A binder for this face of the clostridial small ribosomal subunit protein bS20 had to fit a mostly helical surface where nonpolar side chains lie among polar and charged ones. The problem was to cover the former without leaving the latter buried and unpaired. Every structure and binding outcome described here came from prediction, and none from experiment.

Target sequence: MPNIKSAKKRVRQTEKRTLHNNRLKTQMRYTVKKFNEALNSSDSENIKECFSNAVKVIDKAVSKGIIHKNTAARKKSSLHRKLTEANTSAS

Starting nanobody: EVQLVESGGGLVQAGGSLRLFCAASGFTLSDNIIAWLRQAPGKRREWVALISWNGETFYADSVKDRFTISRDNAKNTVSLQMNSLKPEDTAIYFCARIDFSPYSLWGQGTQVTVSS

Structure prediction before any mutation:
Amino acid sequence: MPNIKSAKKRVRQTEKRTLHNNRLKTQMRYTVKKFNEALNSSDSENIKECFSNAVKVIDKAVSKGIIHKNTAARKKSSLHRKLTEANTSAS
Amino acid sequence: EVQLVESGGGLVQAGGSLRLFCAASGFTLSDNIIAWLRQAPGKRREWVALISWNGETFYADSVKDRFTISRDNAKNTVSLQMNSLKPEDTAIYFCARIDFSPYSLWGQGTQVTVSS
């Protein structure tokens, strides 16, 4: 049977990791939301800042083990696609 | 003057390969986001592939594993290697610099025709 102390330590570490992961996931959603909002403006510098920040936070999530690099690639692909579509105007 | 010029288009049989080139003058491609888009007759322009300033590449699902985008910083060009071509790949292919203003800089396009 596992040692009670070891089981309690693993539970506390799991809870701490889950809370940290949830904060980074929320930050990713926020930066993506800010980028989408920025695309509705004509403020090029703000759009660039929001885009760069979203990419940076997604890459950080990969380095922290929150998301797999393939998931990050799909998220970044979506950001680049949205930027491209906004720049092509109505067809 | 700032320009993008596409080349390398042509007629190719299904299953064949073709390599497109995009040459820039007046600016440096490696500082920019460069995309390939295509437009078939009667259809909207669609995104195909993109290379970001840090060298990361992204592909539309319809061309993933068949097309490869790459950049040659010494020649200031971006290329699109297209393998296993299908008739549905027939389109005018455009190279574009995607910036953060309302407009991208576009080339004039190069025709790719894939015969069955």

Residues are numbered sequentially along each chain, not by an antibody convention. At the start, the nanobody's CDR2 lay around the target's His80, and its CDR3 reached from Phe51 to Asn87. Mutations always refer to the binder, and each round was built on and compared with the best design so far, called the reference.

Round 1 paired F58L with S104Y and ranked far lower. Binder Phe58, in CDR2, had rested against target Ala73, Lys76, Ser77 and His80, and Ser104, in CDR3, against Asn87. The variant could not be placed reliably, so the lost ring and the added bulk were both suspects.

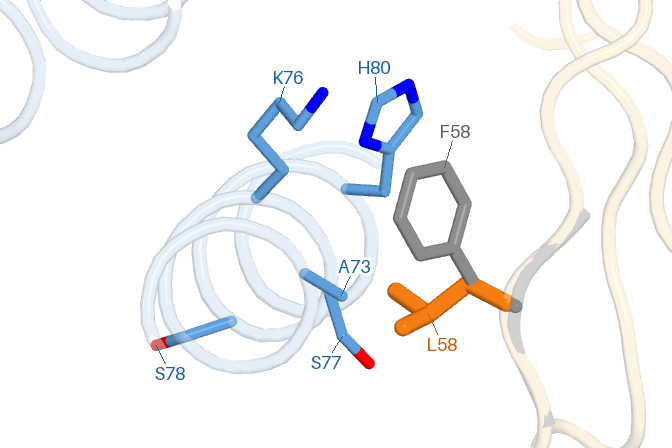
F58L overlaid on the earlier pose near target Lys76 and His80, with the old side chain gray, the new one orange and the target blue. Dashes in these pictures mark polar contacts in a single prediction; the text counts only contacts that most of the models share.

In round 2, L50D, F100N and P102T together underperformed badly in silico. Binder Leu50 had touched target His80, Phe100 had lain among Ile47, Lys48, Phe51 and Leu83, and Pro102 had grazed Asn87. No dependable complex emerged, plausibly because polar groups replaced hydrophobic contacts.

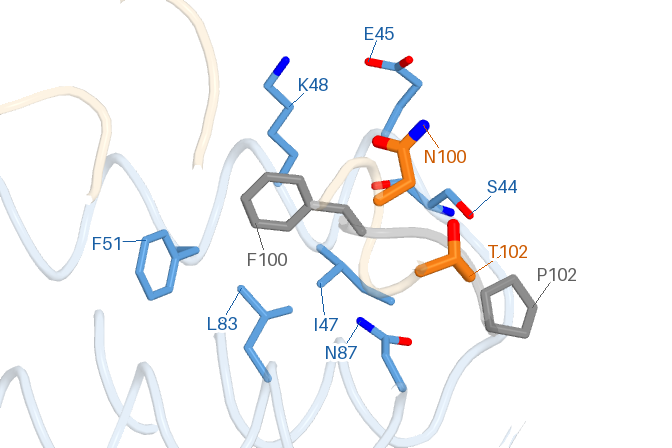
F100N and P102T with target Ile47, Phe51, Leu83 and Asn87.

W53Y, alone in round 3, improved predicted binding and became the reference. Both the old and new rings at this CDR2 position met target Phe51, so the contacts did not explain the gain.

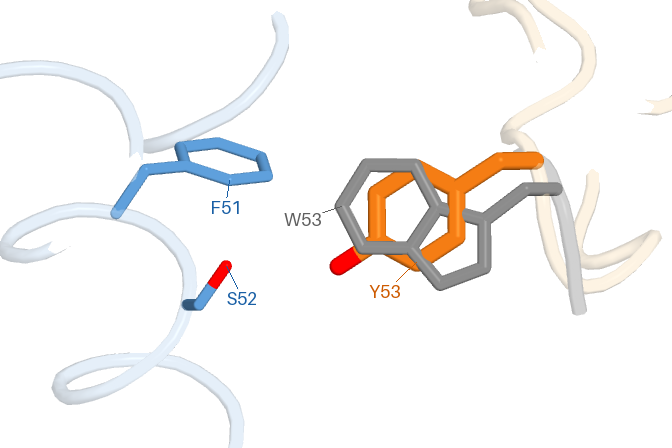
W53Y beside target Phe51 and Ser52.

Round 4 combined N54R, D99Q and P102F, and predicted affinity was much lower. Binder Asn54 had lacked a steady partner, the Asp99 backbone had hydrogen-bonded to target Asn87, and Pro102 had brushed Ala86 and Asn87. The variant's uncertain placement left the cause unknown.

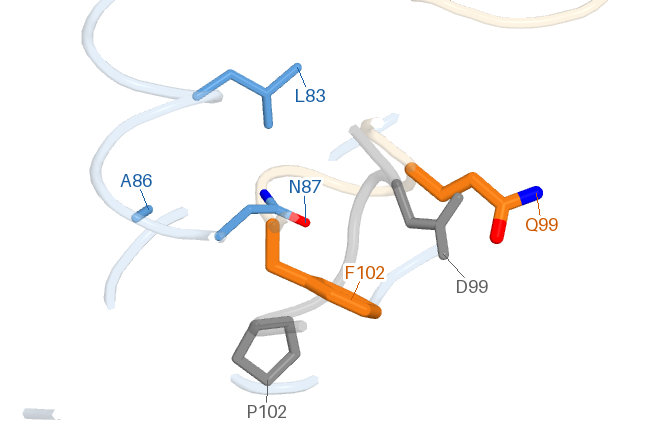
P102F and D99Q overlaid on the earlier pose near target Leu83, Ala86 and Asn87.

Round 5 tried N54R and P102F with Y103R, ranked far higher and became the reference. Binder Arg54 formed a salt bridge with target Asp59, despite the like charge of Lys76 nearby. Phe102 spread across target Leu39, Ile47, Ala86, Asn87 and Ala90, a largely nonpolar patch that proline had scarcely reached. Arg103, like the tyrosine before it, only skimmed Asn87.

The new contacts presumably outweighed the loss of binder Ile33's contact with Phe51 and binder Ser52's hydrogen bond to His80, though no mutation could be credited alone. The contrast with round 4 showed how much the accompanying mutations mattered.

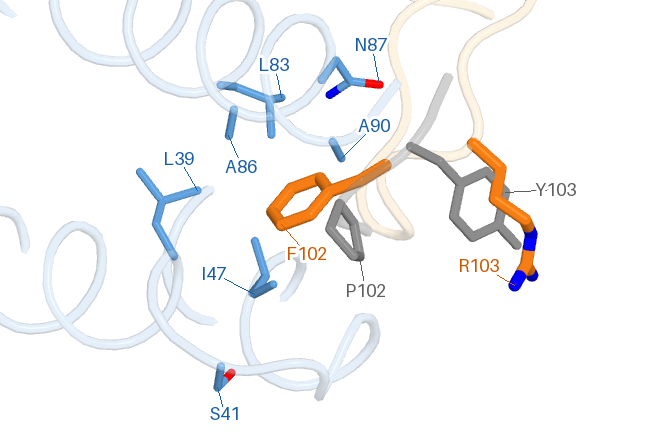
P102F and Y103R with target Leu39, Ile47, Ala86, Asn87 and Ala90.

With Y53F, F100Y and F102W in round 6, predicted binding was sharply reduced. Binder position 53 lost its faint hold on the target, and binder Ser52 left His80. Yet Tyr100 and Trp102 kept the old contacts and added target Ser44 and Leu83, respectively. Touching more residues did not mean a better fit, perhaps because larger, more polar rings suited these spots poorly.

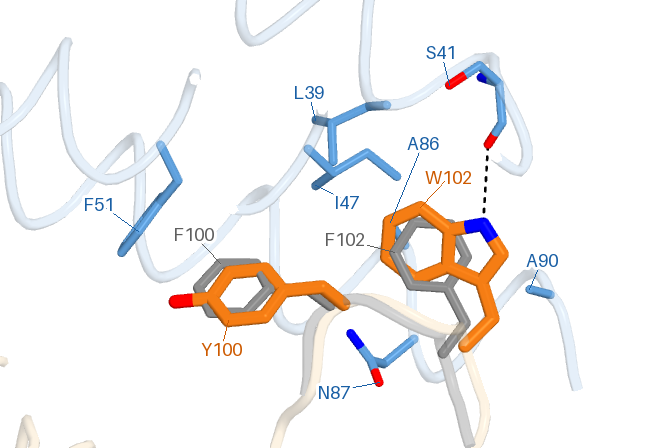
F102W and F100Y with target Leu39, Ile47, Phe51 and Ala86.

A35L and S101N left predicted binding essentially unchanged in round 7, and the reference stayed. Binder Leu35 pressed more fully on target Thr84, Asn101 gained a hydrogen bond to Ser44, and Trp106 reached Thr88. Binder Leu37 lost Thr84, however, so the gains may have been partly an exchange.

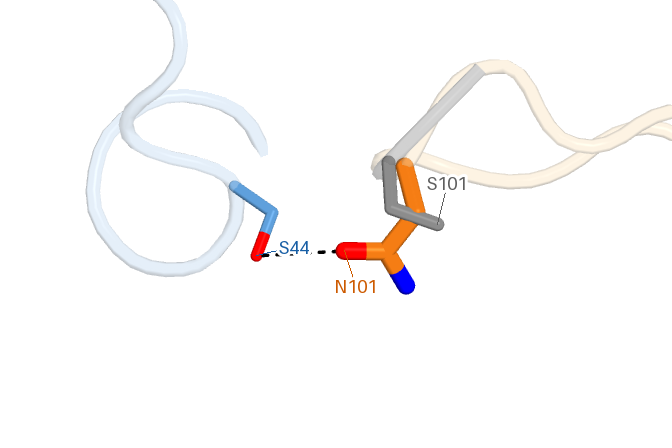
S101N beside target Ser44.

Round 8, I98H with F100M, ranked far lower and gave no trustworthy pose. Binder Ile98 had lain against target Leu83, Thr84 and Asn87, next to Phe100's site. A polar ring and a flexible chain may have been poor substitutes for these firmly shaped hydrophobic groups.

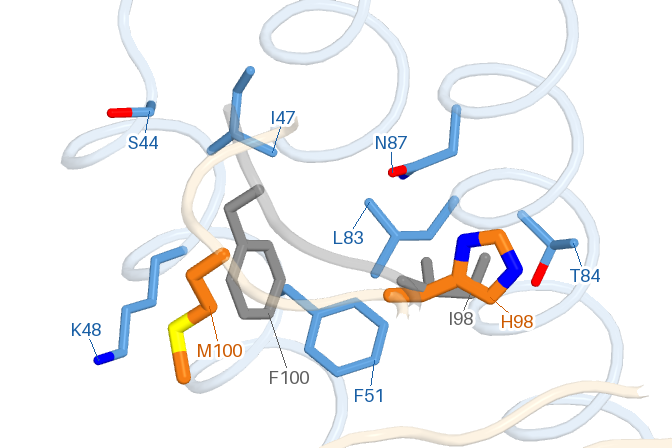
F100M and I98H overlaid on the earlier pose near target Ile47, Phe51, Leu83 and Thr84.

I98L and F102S, in round 9, gave much lower predicted affinity. Binder Leu98 kept target Thr84 and Asn87 but lost Leu83, while Ser102 retained only a slight touch on Ala86. A new hydrogen bond from binder Ser104 to Asn87 apparently could not repay the lost nonpolar contact.

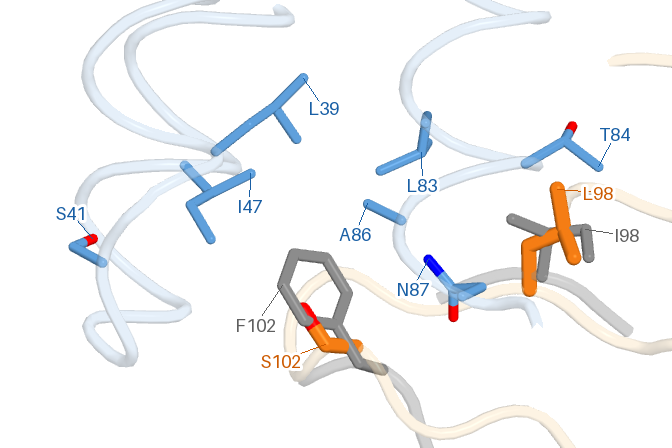
F102S and I98L with target Leu39, Ile47, Leu83 and Ala86.

Round 10 introduced L29I and D99Q, which outperformed the reference in silico and replaced it. Binder position 29, in CDR1, had no steady target contact before or after, and Gln99 kept the backbone hydrogen bond to target Asn87. The contacts offered no explanation, but D99Q, also part of round 4, was evidently acceptable in this setting.

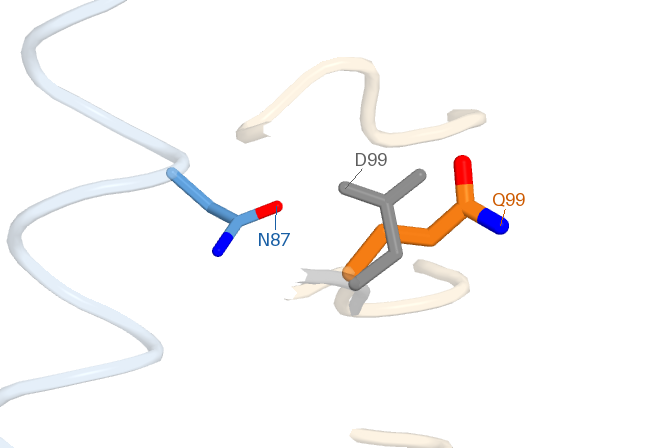
D99Q beside target Asn87.

E56Y ranked lower in round 11. Binder Glu56 had formed a salt bridge with target Lys76, whereas tyrosine only brushed Lys76 and Asp59. This single mutation suggested that charge pairing was worth more here than an aromatic ring.

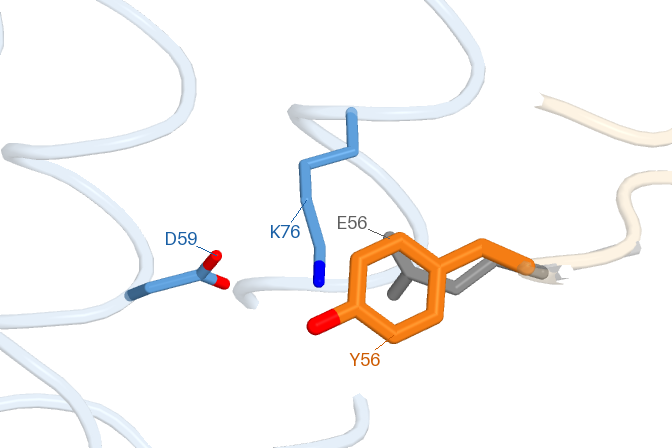
E56Y with target Asp59 and Lys76.

Round 12 brought Y53R, Q99P and R103Q, and predicted binding was greatly reduced. Binder Tyr53 and Arg103 had only grazed target Ser52 and Asn87, respectively, while the Gln99 backbone had bonded to Asn87. Proline constrains the backbone and may have distorted CDR3, but no reliable complex was available to show it.

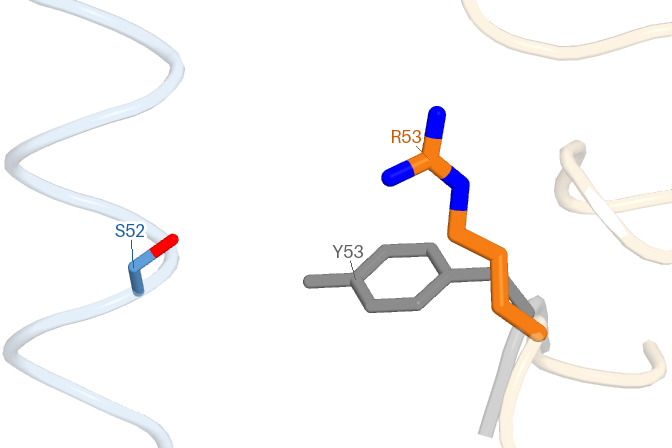
Y53R overlaid on the earlier pose near target Ser52.

For F102I in round 13, predicted affinity was lower. Isoleucine kept target Ile47 and Ala86 but gave up Leu39, Asn87 and Ala90, although binder Ser104 gained a hydrogen bond to the Asn87 backbone. Hydrophobicity alone seemed insufficient without the ring's reach.

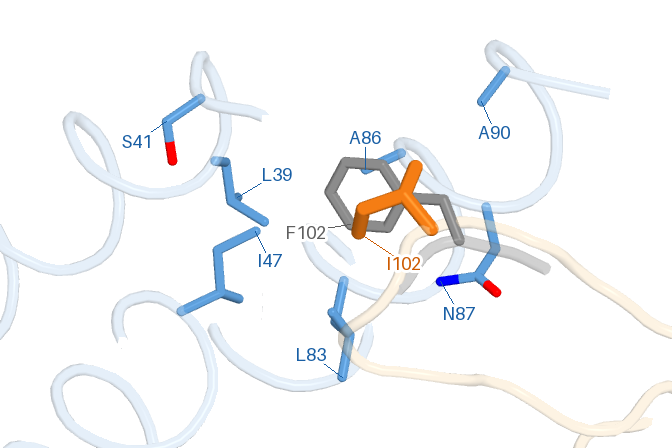
F102I with target Leu39, Ile47, Ala86, Asn87 and Ala90.

F58R and F102Y underperformed by a wide margin in round 14, with no credible pose. Arginine put a positive charge where binder Phe58 had met target Lys76, Ser77 and His80, and tyrosine added a hydroxyl to the ring covering Leu39 and Ile47. Either could have been responsible.

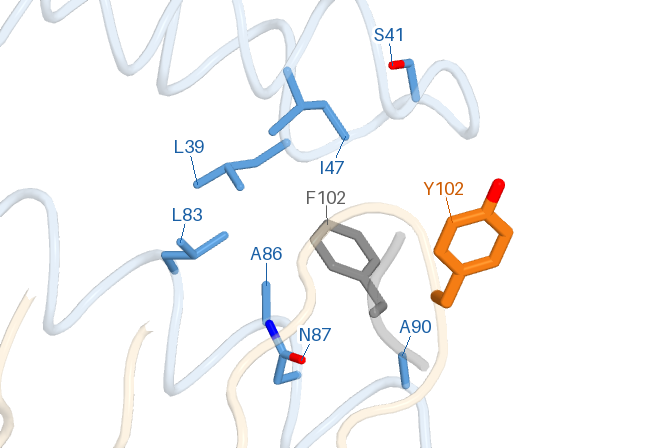
F102Y overlaid on the earlier pose near target Leu39, Ile47 and Ala86.

Round 15 tested F102Y alone, and it ranked far lower. Tyrosine lost phenylalanine's whole patch apart from a glancing contact with target Asn87. The hydroxyl was thus enough for a large predicted loss, probably because it found neither room nor a partner there.

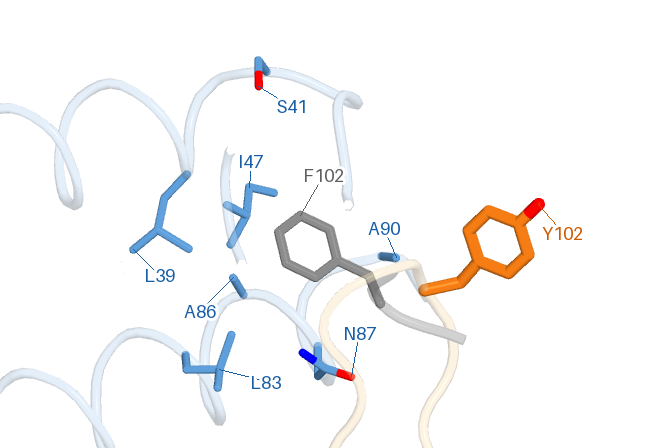
F102Y with target Leu39, Ile47, Ala86, Asn87 and Ala90.

In round 16, S52K, F58L and S104D greatly reduced predicted binding. Binder Ser52 and Phe58 had both touched target His80, and Ser104 had met Asn87. Crowding, unpaired charge or the missing ring could each have contributed, but the complex was too uncertain to tell.

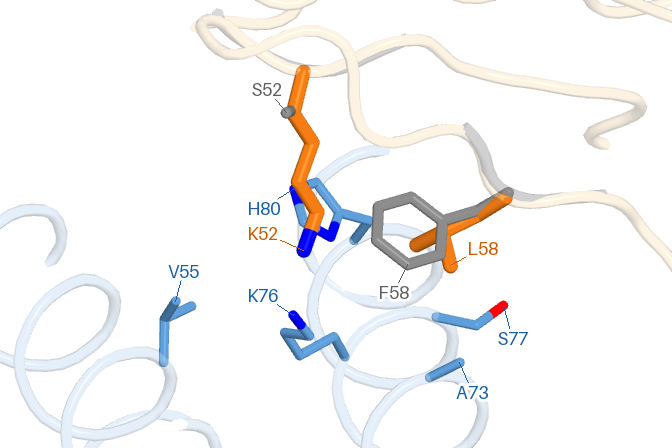
F58L and S52K overlaid on the earlier pose near target Val55, Lys76 and His80.

Y59H, F100I and S104T ranked far lower in round 17, without a dependable pose. Binder Tyr59 had merely skimmed target Ser77, and Ser104 had rested on Asn87. Losing Phe100's ring from between Ile47, Phe51 and Leu83 was a plausible cause, though it was not isolated.

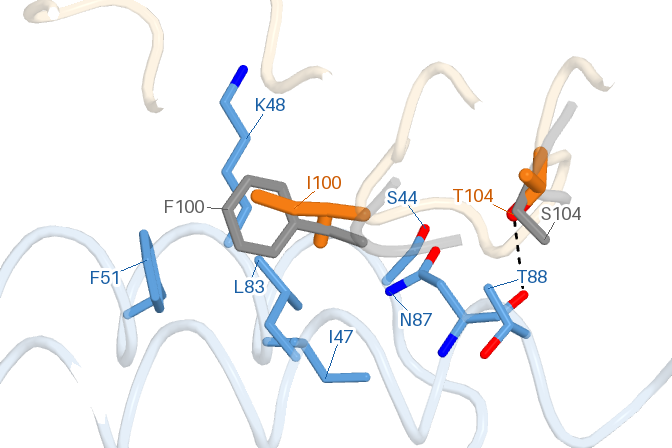
F100I and S104T with target Ile47, Phe51, Leu83 and Asn87.

The best design overall was the round 10 reference, carrying L29I, W53Y, N54R, D99Q, P102F and Y103R. It ranked far higher than the start, and its interface was predicted with confidence.

Final nanobody: EVQLVESGGGLVQAGGSLRLFCAASGFTISDNIIAWLRQAPGKRREWVALISYRGETFYADSVKDRFTISRDNAKNTVSLQMNSLKPEDTAIYFCARIQFSFRSLWGQGTQVTVSS

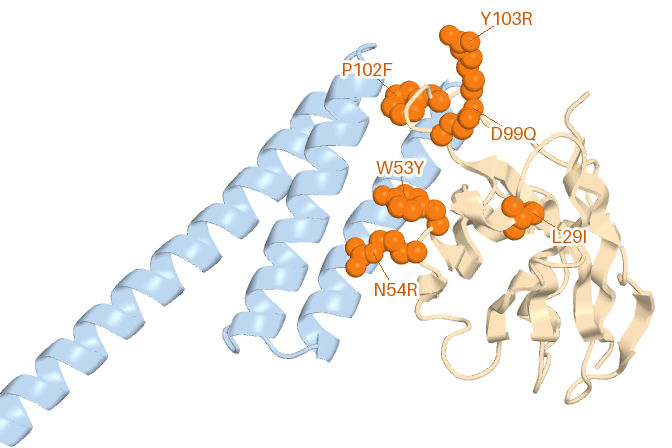
The final complex, with the target pale blue, the binder pale orange and the side chains that differ from the start as orange spheres.

The predictions favored a hydrophobic CDR3 covering the target's nonpolar surface. The clearest case was binder Phe102 over target Leu39, Ile47, Ala86 and Ala90, where isoleucine and especially tyrosine did worse on their own. Binder Phe100 against target Ile47, Lys48, Phe51 and Leu83, Ile98 against Leu83 and Thr84, and Phe58 against Lys76, Ser77 and His80 also appeared worth keeping. Every replacement of these ranked far lower, though always alongside other mutations.

On the CDR2 side, the predictions favored complementary charges: binder Glu56 for target Lys76 and, less directly tested, Arg54 for Asp59. Binder Ile33, Leu50 and Ser52 around target His80, framework Leu37 and Trp47 at Thr84, and the Gln99 backbone and Ser104 at Asn87 completed the interface. The changes to avoid were polar, smaller or bulkier substitutes for the key phenylalanines, and loss of the Lys76 salt bridge. An extra hydrogen bond did not make up for lost hydrophobic fit in these models.